The starting design is a 94-residue minibinder that lays its first strand against a strand of its target, the tRNA-binding domain of methionine--tRNA ligase from Methanocorpusculum labreanum. All structures and effects on binding described here come from computation, not from experiment.

Target sequence: DVAKLDLRVGRVVKAERVPKTTKLLRLQVDIGTEVRQIVSGIADVYTPEEMVDKKIIVVVNLKPAKFRGEESNGMLFAAGEEASLLVPLKDVPEGTKVH

Starting binder sequence: RNRLVEAVRRLARANDLPLLGAFPGSRPENYPIDPPPPDGEPVPGELDVFVAATADPARVEAVLRAAGFELLLPIERVSRNILLAYVRDRDARR

Predicted starting complex, target first:
């Protein structure tokens, strides 16, 4: 009995580097029912500017975590060591469940 | 734990604003203060308030102002579904 991940499409509505870090981005992500803050170590692959308006796949059923004092209430879903973010191929609304 | 975030959550419930989230705010580089804060640093007393675009921006502004917040920039539509109000608590020094 493996715990199921709840994966949703989210749209990034604001993105910034976490101050005093080189690898962390702080994202505000619209998951359809709310905006969540997600902190992720992708800053060496993605810029804040290129993340704004991107639709991405988000794990929404994790316990909140903190990174350098910043709360993260979700996780980005990515492939490979280069952290290639998974995105919907066709446009779908924010909050759409992946199944 | 930001007391202003909780105040905005209560305000939104009391006024039926469709709040999507509220977070400590950071100033855009073009905001006219001297010197500007470092990019990405939260500024005490400032919030980013995300509201569903189903709300009337003028009503959102009126509710926030009546509660003692001032808008630092005009309300921005950041997507088809979301308005952003960037605000400061006028009593941030209490």
């Amino acid at each position: 009995d493996v715990a199921k991940l709840d994966l949703r499409v989210g749209r990034v509505v604001k993105a910034e580097r976490v101050p005093k870090t080189t690898k962390l981005l702080r994202l505000q992500v619209d998951i359809g029912t709310e905006v969540r803050q997600i902190v992720s170590g992708i800053a060496d692959v993605y810029t804040p500017e290129e993340m704004v308006d991107k639709k991405i796949i988000v794990v929404v059923n994790l316990k909140p975590a903190k990174f350098r004092g910043e709360e993260s209430n979700g996780m980005l879903f990515a492939a490979g060591e280069e952290a290639s973010l998974l995105v919907p191929l066709k446009d779908v609304p924010e909050g759409t469940k992946v199944h | 734990r930001n007391r202003l975030v909780e105040a905005v959550r209560r305000l939104a419930r009391a006024n039926d604003l469709p709040l999507l989230g509220a977070f400590p705010g950071s100033r855009p580089e073009n905001y006219p203060i001297d010197p500007p804060p470092p990019d990405g640093e939260p500024v005490p007393g400032e919030l980013d308030v995300f509201v569903a675009a189903t709300a009337d921006p003028a009503r959102v502004e009126a509710v926030l102002r009546a509660a003692g917040f001032e808008l630092l920039l005009p309300i921005e539509r950041v997507s088809r579904n979301i308005l952003l109000a960037y605000v400061r608590d006028r009593d941030a020094r209490r």

Binder Leu20 pairs with target Val35 through a backbone hydrogen bond and rests against Glu34 and Val35. Two binder phenylalanines share target Gln28 and Val35, with Phe23 also reaching Gln37 and Phe50 reaching Val13. Around them, binder Ser26 hydrogen-bonds to target Glu16, binder Asp48 forms a salt bridge with target Lys14, and binder Ile82 lies against target Asp30. In a binder loop, Gly40 and Glu41 meet target Arg26 and Pro19, respectively. This design is the first baseline, the best design so far, from which each candidate is made and against which it is judged.

## Candidate 1: D39I+N81Y

The loop mutations D39I+N81Y give a design predicted to bind worse. Binder Asp39 only grazes target Pro19, as Asn81 does target Glu94. Both become larger and more hydrophobic, but the candidate cannot be placed reliably, and such faint contacts do not explain the loss.

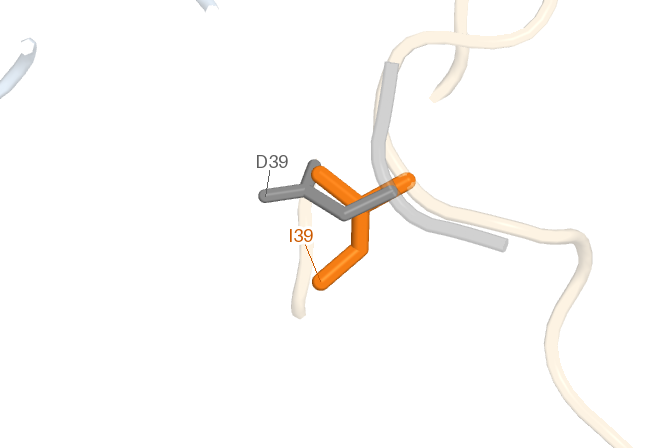
Binder mutation D39I, with the old side chain gray and the new one orange; target residues, blue in close-ups, are too distant to appear here. These views use one predicted model apiece and draw its polar contacts as dashes; the text counts only contacts that most of the models share.

## Candidate 2: D39R+F50I

With D39R+F50I, predicted binding is far worse, and no dependable pose emerges. Arginine reverses a peripheral charge, while isoleucine removes the second-strand ring that covers target Val13, Gln28 and Val35. The lost ring is the likelier cause, although the two effects are not separated.

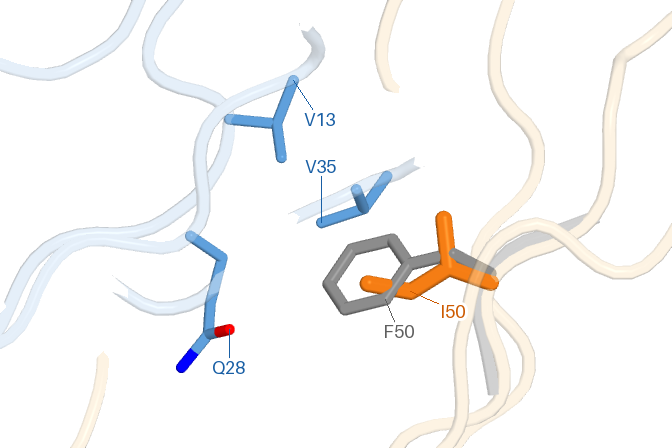
F50I laid onto the baseline pose, beside target Val13, Gln28 and Val35.

## Candidate 3: F23Y+E41D

F23Y+E41D is predicted to bind far worse. It adds a hydroxyl to the ring lying on target Gln28, Val35 and Gln37, and shortens the acidic side chain touching target Pro19. The resulting placement is uncertain, and either change could be responsible.

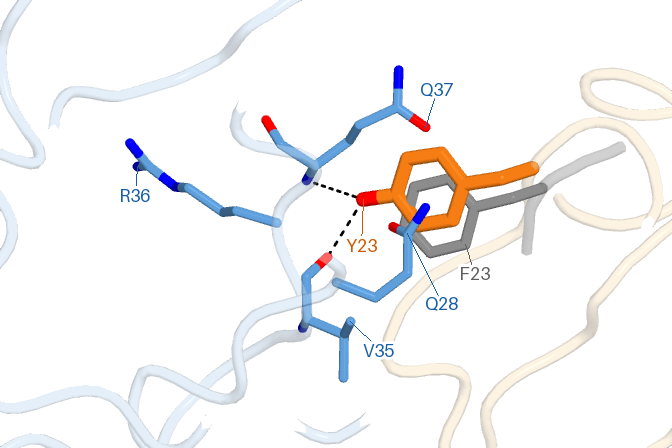
F23Y with target Gln28, Val35, Arg36 and Gln37.

## Candidate 4: F23Q

The single mutation F23Q makes predicted binding far worse, so the starting design remains the baseline. A flexible, polar amide replaces the ring, and the model finds no convincing complex. Target Gln28, Val35 and Gln37 appear to need a broad, flat partner, even though two of them are polar.

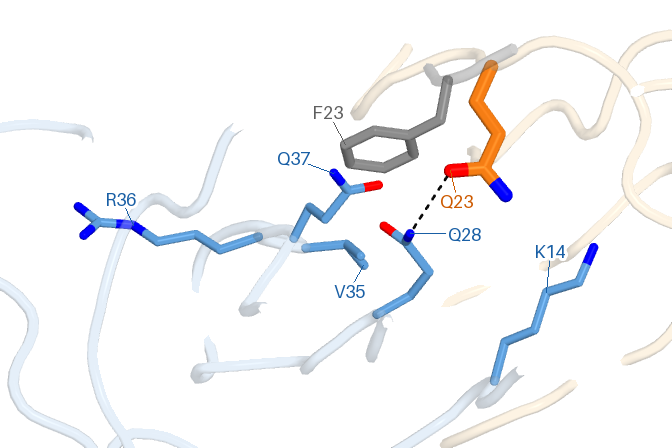
F23Q among target Lys14, Gln28, Val35, Arg36 and Gln37.

## Candidate 5: L20R+L84D

L20R+L84D is predicted to bind far better and becomes the baseline. Binder Arg20 keeps the backbone pairing with target Val35 and the contact with Glu34, and adds a hydrogen bond to the backbone of target Thr33. Its positive charge may also suit the acidic Glu34. Position 84, on the binder's fifth strand, makes no lasting target contact before or after. Nearby, binder Ser79 gains a hydrogen bond to target Asp30, and binder Ile82 now reaches target Val35. This candidate alone cannot divide the credit between the mutations.

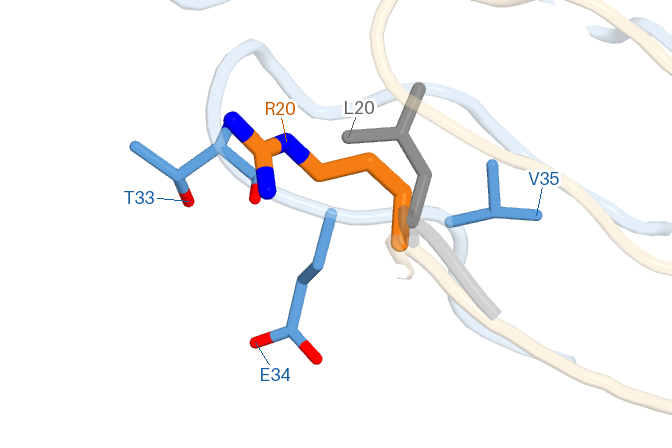
L20R alongside target Thr33, Glu34 and Val35.

## Candidate 6: R20L

The reversion R20L, which leaves binder Asp84 in place, is predicted to bind far worse than the new baseline. Leucine preserves the strand pairing but cannot supply the hydrogen bond to target Thr33, and binder Ile82 loses touch with target Val35. The arginine therefore matters in its own right, and it is retained.

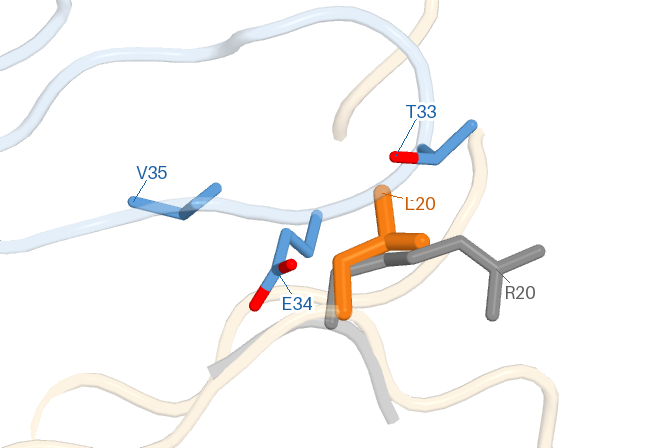
R20L alongside target Thr33, Glu34 and Val35.

## Candidate 7: F50L

Predicted binding is far worse with F50L. Where phenylalanine spans target Val13, Gln28 and Val35, leucine reaches only Val35. Binder Arg20 and Ser26 lose hydrogen bonds to target Thr33 and Lys14, binder Val78 leaves target Val13, and binder Arg80 approaches the like charges of target Arg11 and Lys55. A new hydrogen bond from binder Asn81 to target Glu94 does not compensate. These scattered changes suggest that the ring helps seat the whole binder.

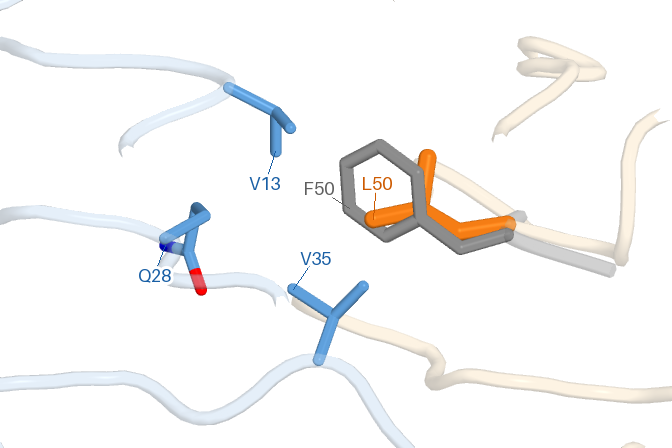
F50L facing target Val13, Gln28 and Val35.

## Candidate 8: V63A

V63A is predicted to bind better and joins L20R+L84D in the baseline. The position lies in the binder's second helix, where neither valine nor alanine makes a persistent target contact. A smaller side chain might ease the binder's own packing, but the contacts do not explain the gain.

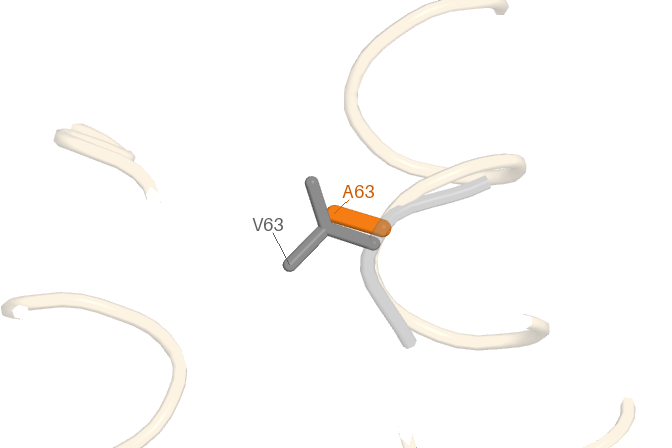
V63A, with no target residue near enough to be drawn.

## Candidate 9: N81S

The design carrying N81S is predicted to bind worse. In the current baseline, binder Asn81 both hydrogen-bonds to target Asp30 and packs against it, whereas the shorter serine keeps only the bond. Binder Ser79 also stops packing against Asp30. New contacts, from binder Phe23 to target Arg36 and binder Ser79 to target Arg11, apparently do not offset this looser fit.

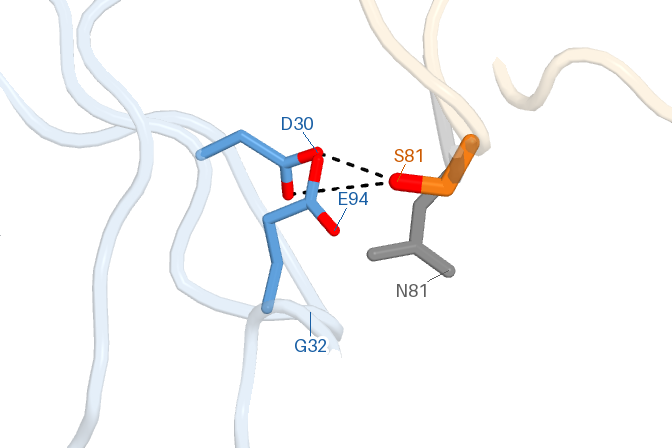
N81S near target Asp30, Gly32 and Glu94.

## Candidate 10: F23H+V78D

Together, F23H+V78D make predicted binding far worse and leave the pose unresolved. Histidine offers target Val35 a smaller, more polar ring, while aspartate puts a charge where the binder's fourth strand meets target Val13. Either could spoil hydrophobic packing.

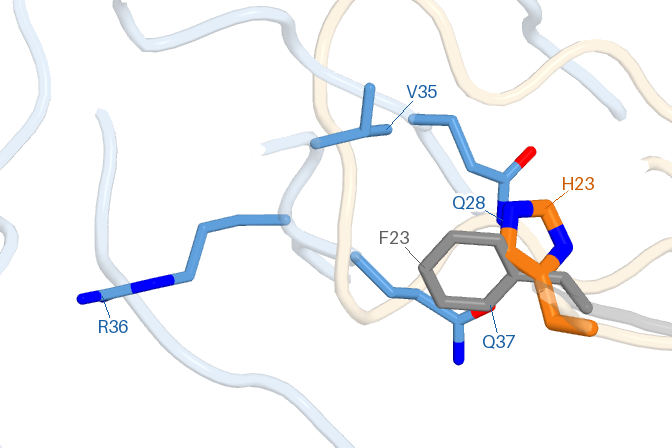
F23H superimposed on the baseline pose, with target Gln28, Val35, Arg36 and Gln37.

## Candidate 11: I82R

I82R is predicted to bind far worse. Binder Ile82, on the fifth strand, fits against target Asp30 and Val35. Arginine could in principle pair with that aspartate, but no reliable complex is found. The site probably suits a compact hydrophobic side chain more than a long, charged one.

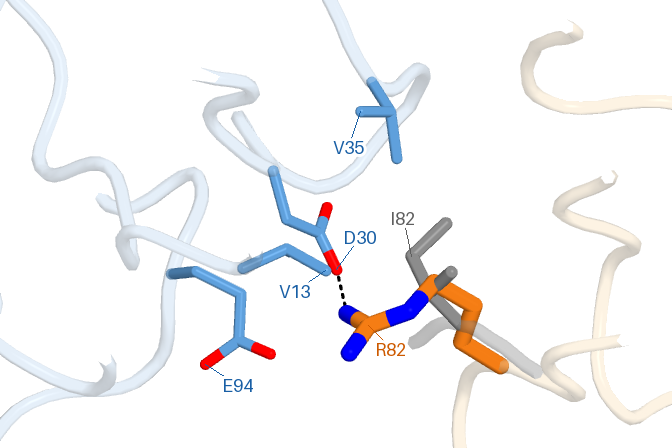
I82R with target Val13, Asp30, Val35 and Glu94.

## Candidate 12: N81L

For N81L, the prediction is far worse binding, with no trustworthy pose. Leucine is close to asparagine in size, but its side chain cannot hydrogen-bond to target Asp30. Since serine keeps that bond and costs less, polarity seems to matter more than bulk at this loop position.

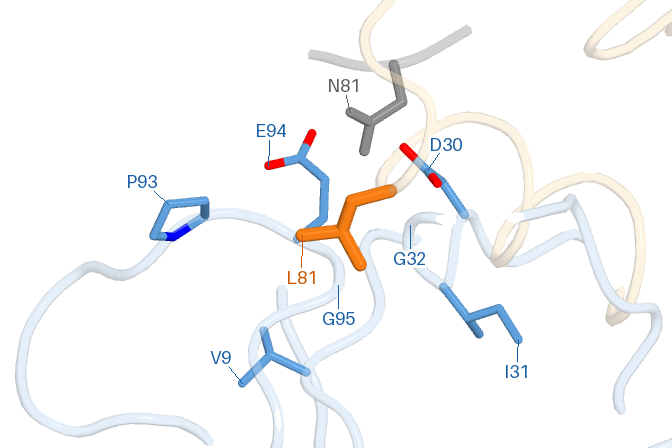
N81L laid onto the baseline pose, near target residues including Asp30, Gly32, Pro93 and Glu94.

## Candidate 13: R20S+S79Y

The pair R20S+S79Y is predicted to bind far worse and cannot be positioned with confidence. Serine is probably too short to reproduce arginine's bond to target Thr33, and tyrosine may crowd the spot where the small binder Ser79 meets target Asp30. Their separate costs are unknown.

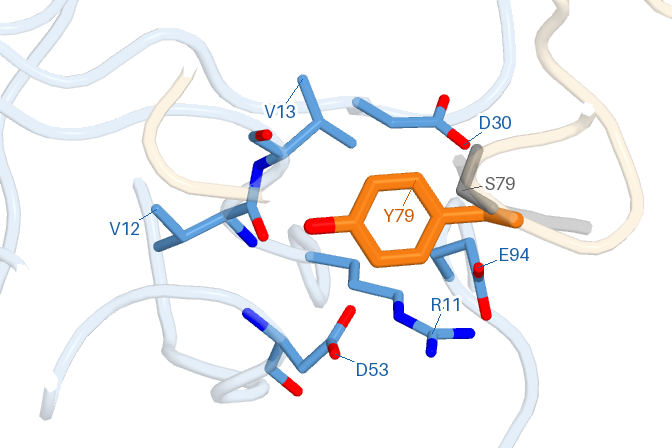
S79Y overlaid on the baseline pose, with target residues including Arg11, Val13, Asp30 and Asp53.

## Candidate 14: F23L+N81S

Combining F23L+N81S gives far worse predicted binding. Binder Leu23 merely brushes target Gln28, Val35 and Gln37. Binder Ser81 still bonds to target Asp30, but its neighbours Ser79 and Arg80 lose contact with target Asp30 and Pro93, respectively. A new salt bridge between binder Asp84 and target Lys14 does not rescue the design. The drop exceeds that of N81S alone, suggesting that hydrophobicity cannot substitute for the ring's shape.

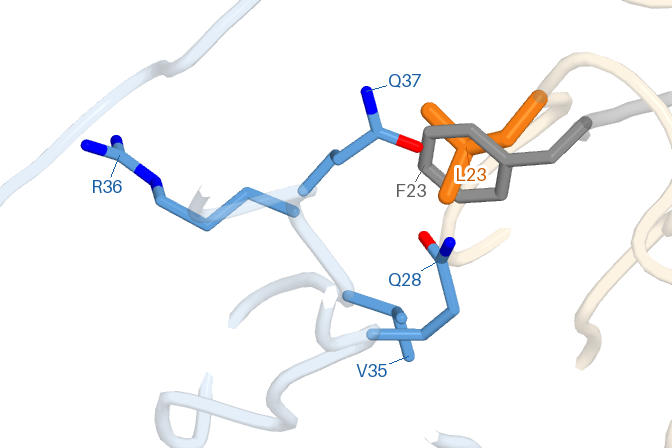
F23L opposite target Gln28, Val35, Arg36 and Gln37.

## Candidate 15: F23Y+E29P

F23Y+E29P leaves predicted binding essentially unchanged and is not carried forward. Binder Tyr23 keeps the ring's packing and adds hydrogen bonds to the backbone of target Val35 and Gln37. Proline removes a negative loop charge close to target Glu49. Both changes look helpful, but burying a hydroxyl or stiffening the loop may carry a cost. Tyrosine is tolerated here, so the loss with F23Y+E41D may reflect E41D or the different sequence background.

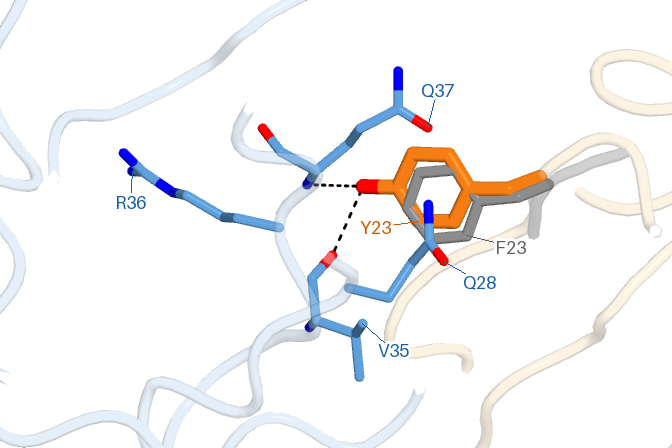
F23Y opposite target Gln28, Val35, Arg36 and Gln37.

## Candidate 16: R20H+N81L

With R20H+N81L, the design is predicted to bind far worse and has no well-defined pose. Histidine lacks arginine's reach and most of its charge beside target Thr33 and Glu34. However, N81L alone already causes a large loss, so little can be concluded about histidine.

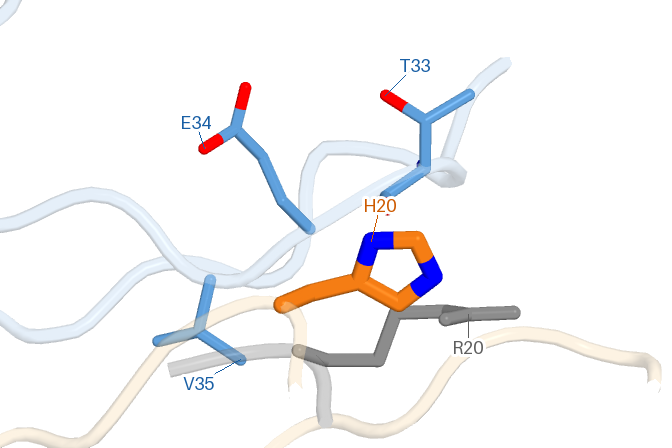
R20H placed on the baseline pose, beside target Thr33, Glu34 and Val35.

## Candidate 17: R20Y

R20Y is predicted to bind far worse. Tyrosine keeps the strand pairing, lies along target Gly32 through Val35, and bonds to the backbone of Gly32 instead of Thr33. Meanwhile, binder Ser79 and Asn81 stop packing against target Asp30, and binder Arg80 loses its backbone hydrogen bond to target Glu94. Broader local contact seems to come at the expense of the neighbouring patch, and the lost positive charge may add to the cost.

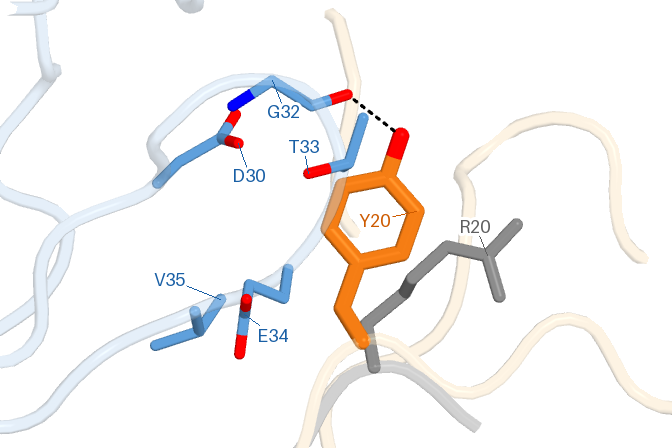
R20Y with target Asp30, Gly32, Thr33, Glu34 and Val35.

## The resulting design

The best design overall is candidate 8, which carries L20R+V63A+L84D and is predicted to bind far better than the starting design, with a confidently modelled interface.

Final binder sequence: RNRLVEAVRRLARANDLPLRGAFPGSRPENYPIDPPPPDGEPVPGELDVFVAATADPARVEAALRAAGFELLLPIERVSRNILDAYVRDRDARR

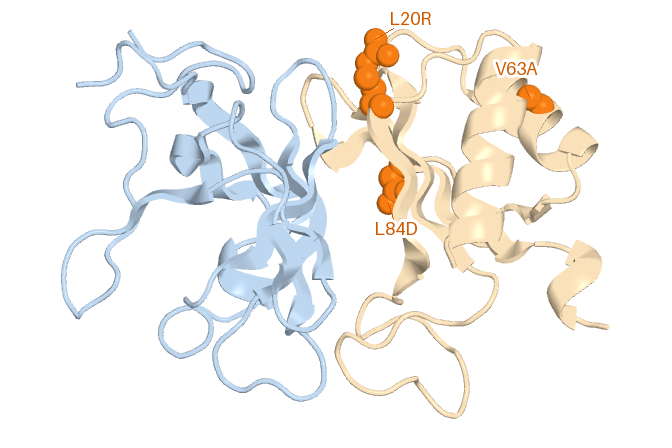
The whole final complex, with the target pale blue, the binder pale orange and the side chains changed by L20R+V63A+L84D as orange spheres.

The predictions favor a binder that pairs a strand with target Val35 and covers the surrounding Val13, Gln28 and Gln37 with aromatic rings. Phenylalanine serves at binder positions 23 and 50, with tyrosine tolerated at 23 in one setting. At binder position 20, arginine is preferred to leucine or tyrosine, plausibly because it bonds to the target Thr33 backbone while lying against the acidic Glu34.

Around target Asp30, the favored arrangement combines the small hydrogen-bonding side chains of binder Ser79 and Asn81 with the hydrophobic Ile82, while binder Val78 covers target Val13. The evidence for positions 79 and 78 comes only from paired mutations. Away from the interface, alanine is favored over valine at binder position 63, for reasons that remain unclear.

The predictions argue against non-aromatic replacements for either phenylalanine, arginine at binder position 82, and a shorter or nonpolar side chain at 81. They also caution against adding contacts at one position if the fit around target Asp30 loosens as a result.